# Computational notebook: a 63-residue minibinder against a mycobacterial invasion-associated protein

The target is the invasion-associated protein from Mycobacteriaceae, shown here as a sequence that may be a single domain of it.

Target sequence: MIRRAGSQMGVPYSWGGGSLQGPSKGVDSGANTVGFDCSGLVRYAFAGVGVLIPRFSGDQYNAGRHVPPAEAKRGDLIFYGPGGGQHVTLYLGNGQMLEASGSAGKVTVSPVRKAGMTPFVTRIIEY

Starting design: MRRIIREAILKMEAELEEILKEAVRELKSSKDVDSKEIEEIYKILSRKIDQIMLKLLRILLNE

Predicted structure:
């Protein structure tokens, strides 16, 4: 799962971008860009292990068990904005996350940001 | 069998998503639909695809 998503480092950000099979053209502002948006990247990652999660970050926030951020494990999803509706990332452990970042314009690894984070992370796969 | 069924369902979702995005891109080229309306249409339809695919996985694979 994580290795599959990590292979996409440097792929452009594209609103509505990302399929279960790889980067793809988005819609609207992303219509001419092959890439991922934030929720498309993590959805692609989980498809690699045969798990289907919702397309949009706010729905992904509620698609698993809510876990306190202090208990976050590698593979948990980190969300930002009310109801998780603004952004989602994949926690890598050790304070790092994989994200398709609109501000960075690409898939990248970032230190976990606390500002705007939802009260919980979401655990899709229990291990 | 479960793996083959799951792979078929995921492939079907990917095909439906691309059909949806192509239709949304054609609506975007229309001067009668703004970006806010495009986003809403995309979210509504994509959420319906989500619901259908999750229901199919539940029915066919007891998930």
């Amino acid at each position: 799962m994580i290795r599959r998503a990590g292979s996409q480092m440097g792929v452009p950000y594209s609103w509505g971008g990302g399929s279960l099979q790889g980067p793809s053209k988005g819609v609207d502002s992303g219509a001419n860009t092959v890439g991922f948006d934030c929720s498309g990247l993590v959805r692609y990652a989980f498809a690699g292990v045969g798990v289907l999660i919702p397309r949009f970050s706010g729905d992904q926030y509620n698609a698993g068990r809510h876990v306190p951020p202090a208990e976050a494990k590698r593979g948990d999803l980190i969300f930002y904005g009310p109801g998780g509706g603004q952004h989602v990332t994949l926690y890598l452990g050790n304070g790092q996350m994989l994200e398709a970042s609109g501000s960075a314009g690409k898939v990248t690894v970032s230190p976990v940001r606390k500002a705007g984070m939802t009260p919980f992370v979401t655990r899709i796969i229990e291990y | 069998m479960r793996r083959i069924i799951r792979e078929a369902i995921l492939k079907m979702e990917a095909e439906l998503e691309e059909i949806l995005k192509e239709a949304v891109r054609e609506l975007k080229s229309s001067k009668d639909v703004d970006s806010k309306e495009i986003e809403e249409i995309y979210k509504i339809l994509s959420r319906k695809i989500d619901q259908i695919m999750l229901k199919l996985l539940r029915i066919l694979l007891n998930e």

Structures and outcomes alike are computed, not measured: binding effects are predicted by scoring interfaces that a model generates.

## 1. L57F

The first mutant carries L57F, near the end of helix 2, and it comes out behind the starting design in the prediction. In the starting design, the binder's L57 packs against the target's L52, one hydrophobic side chain against another. In the mutant, the model cannot place F57 with any confidence, so there is no reliable new contact to read. Phenylalanine is also hydrophobic but bulkier and aromatic, and it may simply not fit where leucine does. The substitution is dropped, and the starting design remains the best design so far.

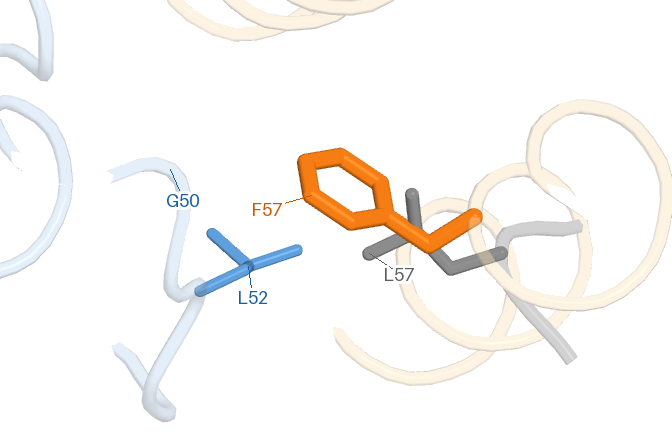
Close-up of L57F, with the old side chain in gray, the new one in orange and the target's G50 and L52 in blue. Each close-up shows one of several predicted models, with close polar atoms joined by dashes; the text counts only contacts that most of the models share.

## 2. E39R

This mutant carries E39R, in the first half of helix 2, and its predicted affinity increases by a large margin over the starting design. The original E39 only packs against the target's W15. The new R39 keeps that contact and adds three more: packing against the target's D28, a salt bridge with the same residue, and a hydrogen bond to S29. The likely reason is charge, since a positive side chain suits the acidic D28 where a negative one does not. Elsewhere, the binder's R25 now packs on the target's V27 instead of K25, and the binder's E17 loses its salt bridge with R43, so the gain does not depend on every older contact surviving. E39R is carried forward, and this mutant becomes the best design so far.

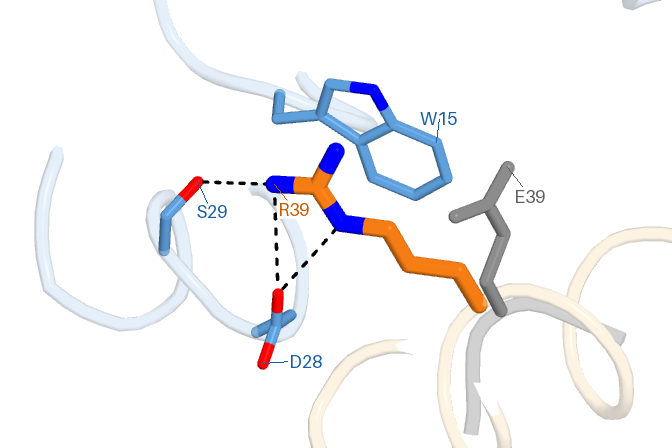
Close-up of E39R with the target's W15, D28 and S29.

## 3. K43M

The substitution here is K43M, in the middle of helix 2, and the mutant performs about level with the best design so far in silico. The binder's K43 lies against two aromatic residues of the target, W15 and F56. M43 packs against the same pair. Lysine and methionine both have long, flexible side chains with a hydrophobic stretch, which probably lets either one cover these rings. Losing the positive charge makes no visible difference, and no salt bridge is modelled at this position to be lost. With no advantage to show, K43M is not kept.

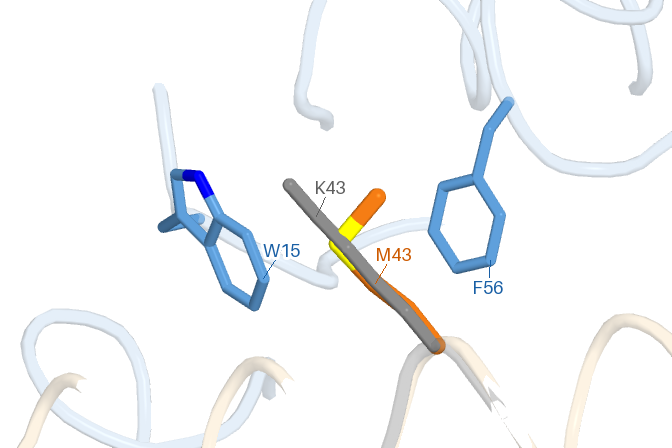
Close-up of K43M with the target's W15 and F56.

## 4. R25L

R25L, in the second half of helix 1, gives a mutant that underperforms the best design so far in silico. The binder's R25 forms hydrogen bonds to the backbone of the target's K25 and G26 and packs against V27 and A31. L25 retains only the packing on A31. Leucine has no polar group in its side chain, so it cannot replace those hydrogen bonds, and this is the probable cause of the drop. One further change is recorded: the binder's K21 now sits close to the target's R55, two positive charges near each other. R25 stays in the best design so far.

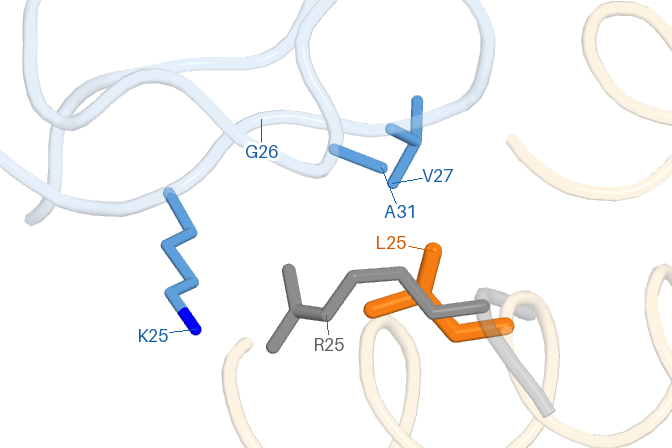
Close-up of R25L with the target's K25, G26, V27 and A31.

## 5. R47L

With R47L, in the second half of helix 2, predicted affinity decreases sharply against the best design so far. The binder's R47 packs on the target's F56 and forms a salt bridge with D59. L47 does neither, and makes only marginal contact with D59. An uncharged side chain cannot pair with an acidic residue, which probably accounts for much of the loss. The mutant also relieves one unfavorable feature, because the binder's D50 no longer sits close to the like-charged D59, but that does not rescue it. R47 is retained.

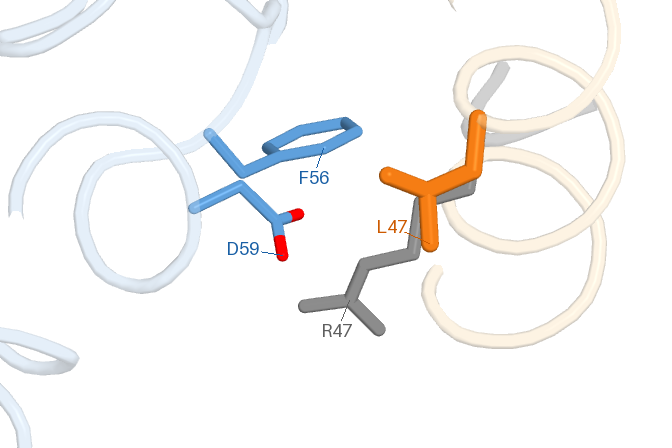
Close-up of R47L with the target's F56 and D59.

## 6. Y42K

Y42K falls in the middle of helix 2, and the mutant comes out far behind the best design so far in the prediction. Before the substitution, the binder's Y42 touches much of the site: it packs on the target's W15, G16, V27 and F56 and shares a hydrogen bond with R55. Afterwards, K42 has no position the model is sure of, so what replaces those contacts is unknown. Lysine has no aromatic ring to lay against this largely hydrophobic group, a plausible reason for the size of the drop. Y42 stays.

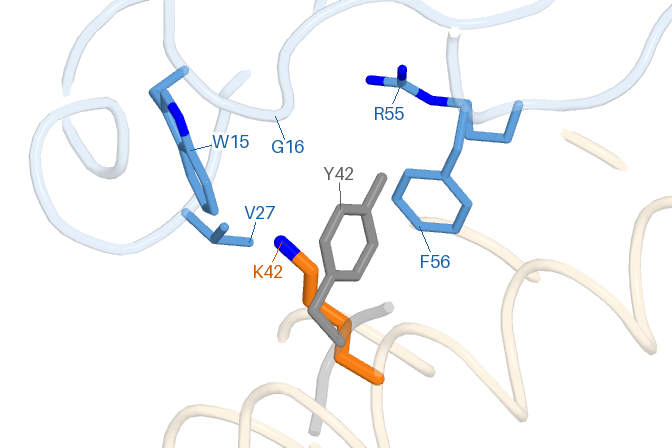
Close-up of Y42K with the target's W15, G16, V27, R55 and F56.

## 7. I38T

I38T sits in helix 2, right beside R39, and the mutant outperforms the best design so far in silico. The binder's I38 makes little more than marginal contact with the target's D28. T38, smaller and polar, packs against it. A plausible reading is that threonine is more at ease than isoleucine beside a charged residue, although no hydrogen bond between T38 and D28 is modelled. The gain is clear but smaller in class than the one from E39R. I38T is carried forward, and the best design so far now holds both R39 and T38.

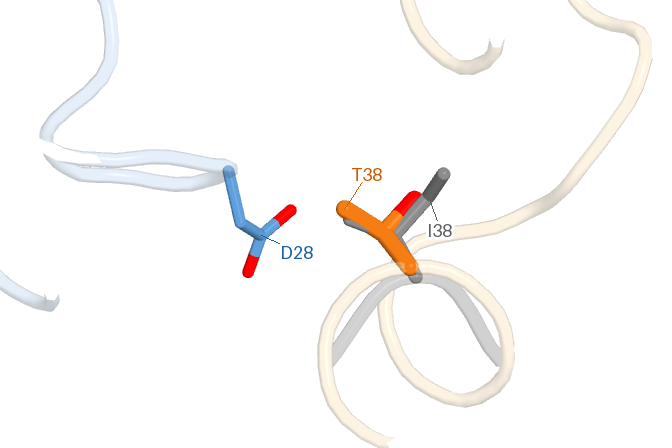
Close-up of I38T with the target's D28.

## 8. R6Q

The mutant with R6Q, near the start of helix 1, shows a large decrease in predicted affinity against the best design so far. The binder's R6 does two things at the target's G50: it forms a hydrogen bond to the backbone and packs against the residue. Q6 keeps the hydrogen bond but loses the packing. Glutamine is shorter than arginine and uncharged, so it may cover G50 less well. That is a modest change in contacts for so large a drop, and the contacts do not fully explain it. A new contact between the binder's A14 and the target's Q21 does not make up the difference. R6 is kept.

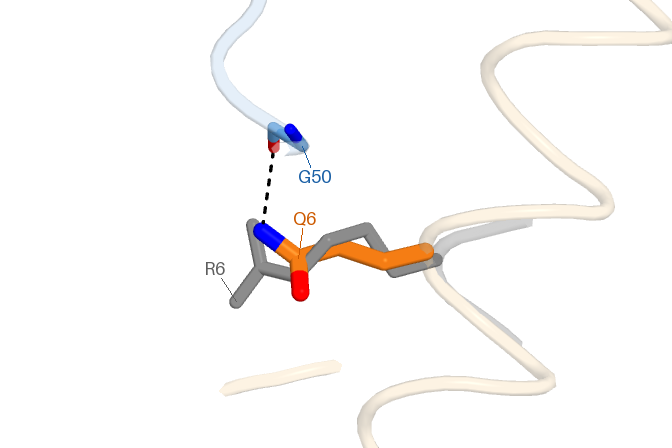
Close-up of R6Q with the target's G50.

## 9. E18G

E18G, in the middle of helix 1, leaves the mutant roughly even with the best design so far in the prediction. The binder's E18 has a hydrogen bond to the target's S24, and G18, with no side chain to offer, has no lasting contact with the target. The binder's A14 also stops packing on L20, while its M53 begins to pack on L52. Since the score barely moves, the E18 hydrogen bond probably contributes little. The substitution is not adopted.

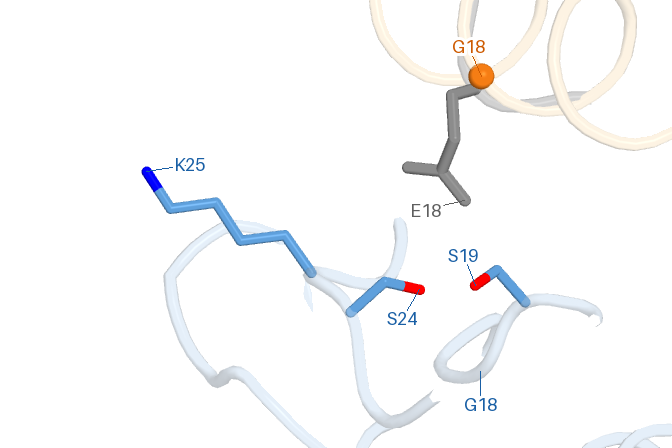
Close-up of E18G with the target's G18, S19, S24 and K25.

## 10. S46G

For S46G, in the second half of helix 2, the prediction shows no real change from the best design so far. The binder's S46 packs on the target's F56, and G46 has only a faint contact with it. The hydrogen bond from the binder's E18 to the target's S24 disappears as well. Serine is small and offers an aromatic ring little surface, so its share of the interface is probably minor. S46 remains.

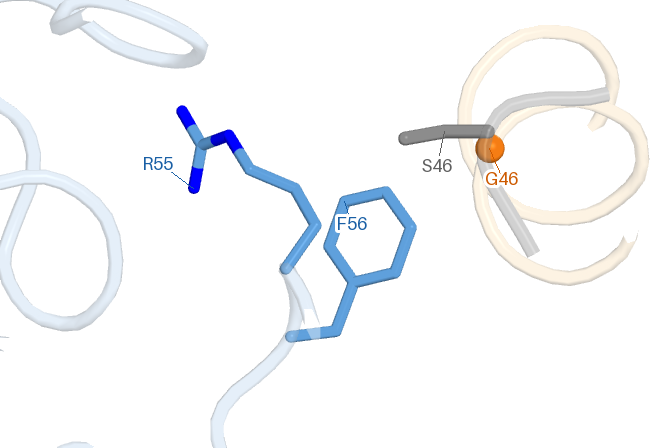
Close-up of S46G with the target's R55 and F56.

## 11. A14V

A14V, in the first half of helix 1, yields a mutant that comes out ahead of the best design so far in the prediction. The binder's A14 packs on the target's L20; V14 packs on L20 and also on Q21. Valine offers more hydrophobic surface than alanine, which suits a leucine neighbor and is the likely source of the gain. The surrounding contacts shift too. M53 gains packing on the target's L52, while L10 lets go of G50, E18 loses its hydrogen bond to S24, and R25 no longer packs on V27. A14V is carried forward, so the best design so far now holds V14, T38 and R39.

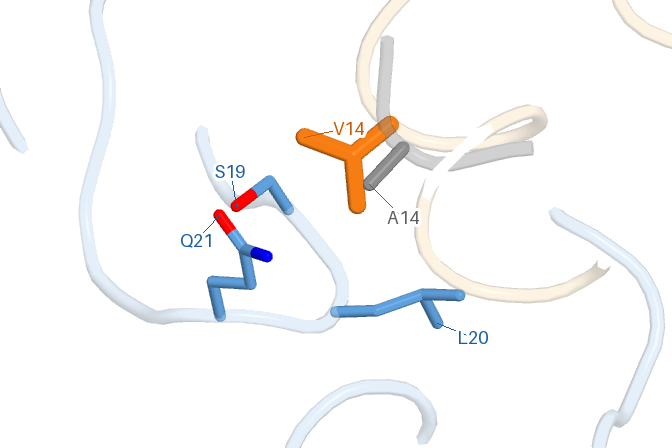
Close-up of A14V with the target's S19, L20 and Q21.

## 12. Y42F

Here the substitution is Y42F, at a position already tested with lysine, and the mutant underperforms the best design so far in silico. F42 keeps all of the tyrosine's packing, on the target's W15, G16, V27 and F56. What it loses is the hydrogen bond with R55. Phenylalanine differs from tyrosine only by the missing hydroxyl group, so that group probably earns its place. The drop is smaller in class than the one seen with Y42K, which fits the ring mattering as well. Several contacts elsewhere also rearrange, including a regained salt bridge between the binder's E17 and the target's R43. Y42 stays.

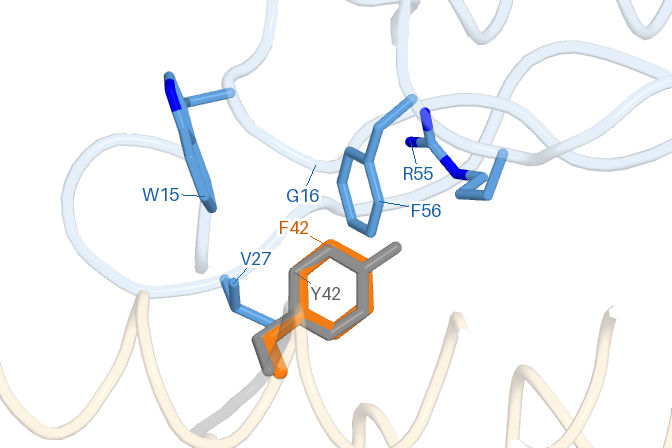
Close-up of Y42F with the target's W15, G16, V27, R55 and F56.

## 13. R39K

R39K revisits the position changed by E39R, and the mutant's predicted affinity decreases relative to the best design so far. K39 still packs on the target's W15 and D28 and still forms the salt bridge with D28, but the hydrogen bond to S29 is gone. Lysine matches arginine in charge but has fewer groups for hydrogen bonding, so charge alone does not seem to be enough here. Small shifts appear around the target's L52, where the binder's L54 gains packing and M53 loses it. R39 is retained.

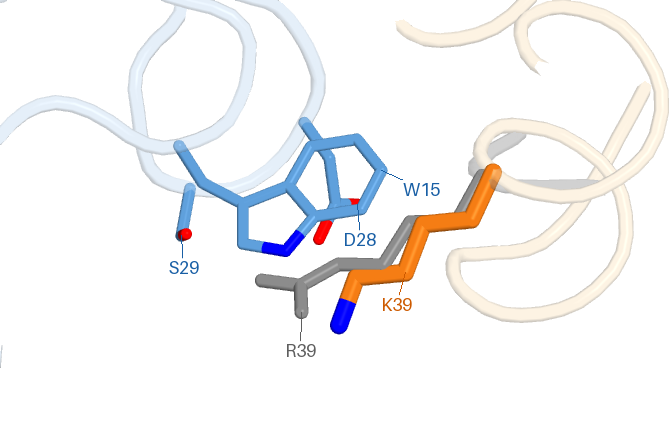
Close-up of R39K with the target's W15, D28 and S29.

## 14. K11Y

With K11Y, in the first half of helix 1, the mutant holds level with the best design so far in the prediction. The binder's K11 is at the edge of the interface, with only a slight contact to the target's Q21, and Y11 does no better. A larger aromatic side chain probably brings little when it has no surface to rest on. The substitution is set aside.

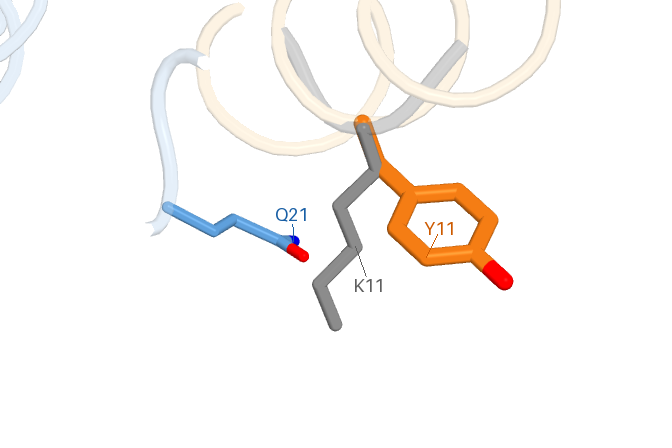
Close-up of K11Y with the target's Q21.

## 15. K43M

K43M returns, now alongside V14 and T38, and again the mutant is about equal to the best design so far in silico. M43 packs on the target's W15 and F56, just as K43 does. The one difference noted elsewhere is that the binder's M53 stops packing on the target's L52. Both side chains probably serve this aromatic pair equally well, whichever of the two backgrounds they are placed in. K43 stays.

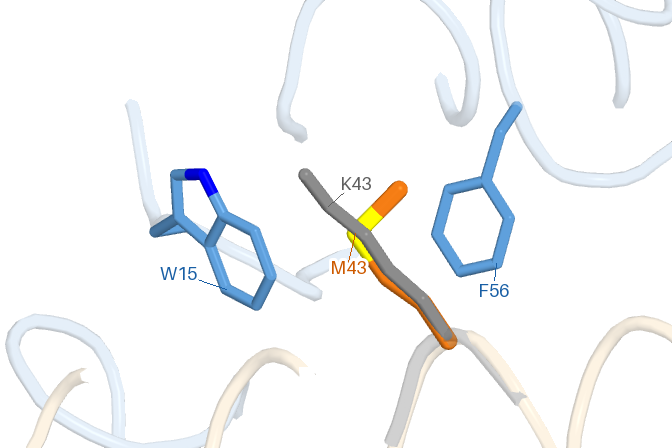
Close-up of K43M, in the later background, with the target's W15 and F56.

## 16. L10I

L10I, in the first half of helix 1, produces a mutant whose predicted affinity is essentially unchanged from the best design so far. The binder's L10 packs on the target's L20 and L52; I10 keeps L20 and gives up L52. The two side chains are equally hydrophobic in character and similar in size, which probably explains the tolerance. Nearby, V14 gains packing on the target's S19, whereas R6 loses its packing on G50. L10 is kept.

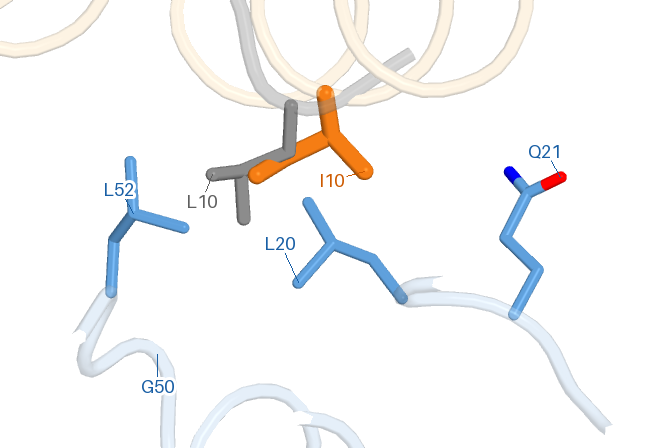
Close-up of L10I with the target's L20, Q21, G50 and L52.

## 17. R6S

R6S is a second test of the position near the start of helix 1, and the mutant comes out behind the best design so far in the prediction. S6 has no steady contact with the target, so both the hydrogen bond to the backbone of G50 and the packing on that residue are lost. Serine is probably too short to reach as arginine does. Oddly, R6Q shows the larger drop although it keeps the hydrogen bond; the two were tested in different backgrounds, and the contacts do not settle the matter. R6 stays.

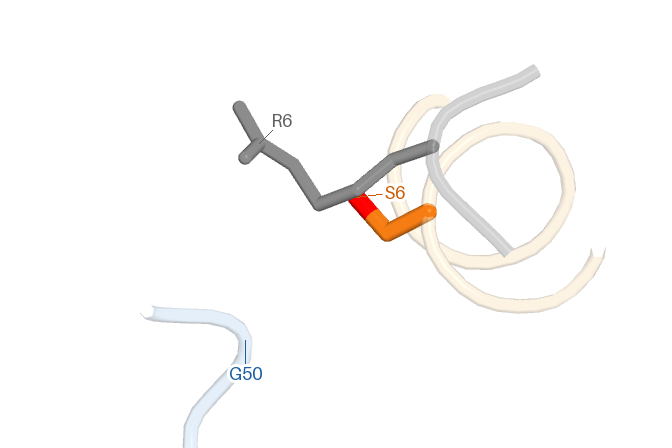
Close-up of R6S with the target's G50.

## 18. K28L

K28L lies toward the end of helix 1, and the mutant comes out about even with the best design so far in silico. The binder's K28 forms a salt bridge with the target's D28, and L28 has only a trace of contact there. Losing a salt bridge might be expected to cost more, but R39 also pairs with D28, which may make K28 partly redundant. The substitution is not carried forward.

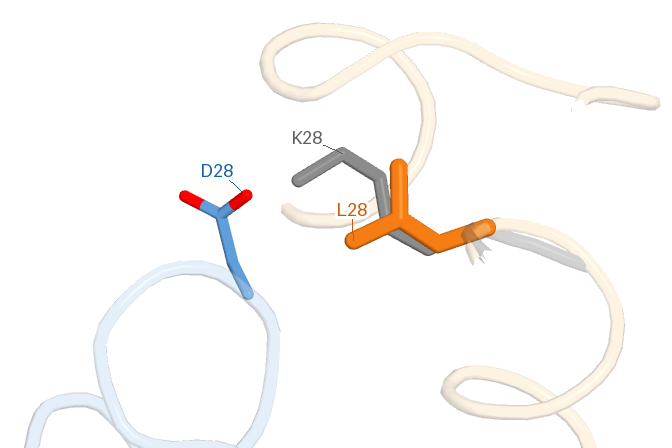
Close-up of K28L with the target's D28.

## Final design

The overall best is the mutant from trial 11, which combines E39R, I38T and A14V. It comes out far ahead of the starting design in the prediction, and its modelled interface is confident.

Final design: MRRIIREAILKMEVELEEILKEAVRELKSSKDVDSKETREIYKILSRKIDQIMLKLLRILLNE

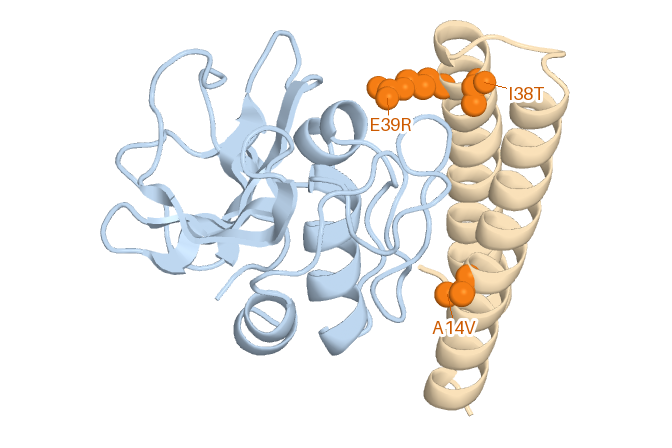
The whole final complex, with the target in pale blue, the binder in pale orange and the side chains that differ from the start as orange spheres.

## What this target wants from a binder

The predictions favor a second helix that brings an aromatic ring and well-placed positive charge to the target. Position 42 wants tyrosine: its ring covers W15, G16, V27 and F56, and its hydroxyl appears to matter too, since phenylalanine falls behind and lysine falls much further. Position 39 wants arginine, which answers D28 and also reaches S29. Lysine keeps the charge but scores lower, and the original glutamate is far worse. Position 47 favors arginine for D59 and F56, and leucine there is costly. At position 38, small and polar threonine is preferred to isoleucine beside D28.

On the first helix, arginine is favored at position 6, by G50, and at position 25, where it bonds to the backbone of K25 and G26. Shorter or nonpolar replacements lose ground, though the contacts only partly explain the results at position 6. Position 14 gains from valine's extra hydrophobic surface against L20. At position 57, leucine against L52 is preferred to phenylalanine.

Other positions are more forgiving. Lysine and methionine are interchangeable at 43, as are leucine and isoleucine at 10, and the changes tried at 11, 18, 28 and 46 hardly register. Several residues with modelled contacts, such as K21, E13 and D50, were never varied, so their importance remains open.

What to avoid, according to these predictions, is negative charge facing D28, loss of the ring at 42, and nonpolar side chains where arginine now pairs with an acid or bonds to the backbone. A contact in the model is also no guarantee of value: the hydrogen bond from E18 and the salt bridge from K28 can both go with little predicted effect.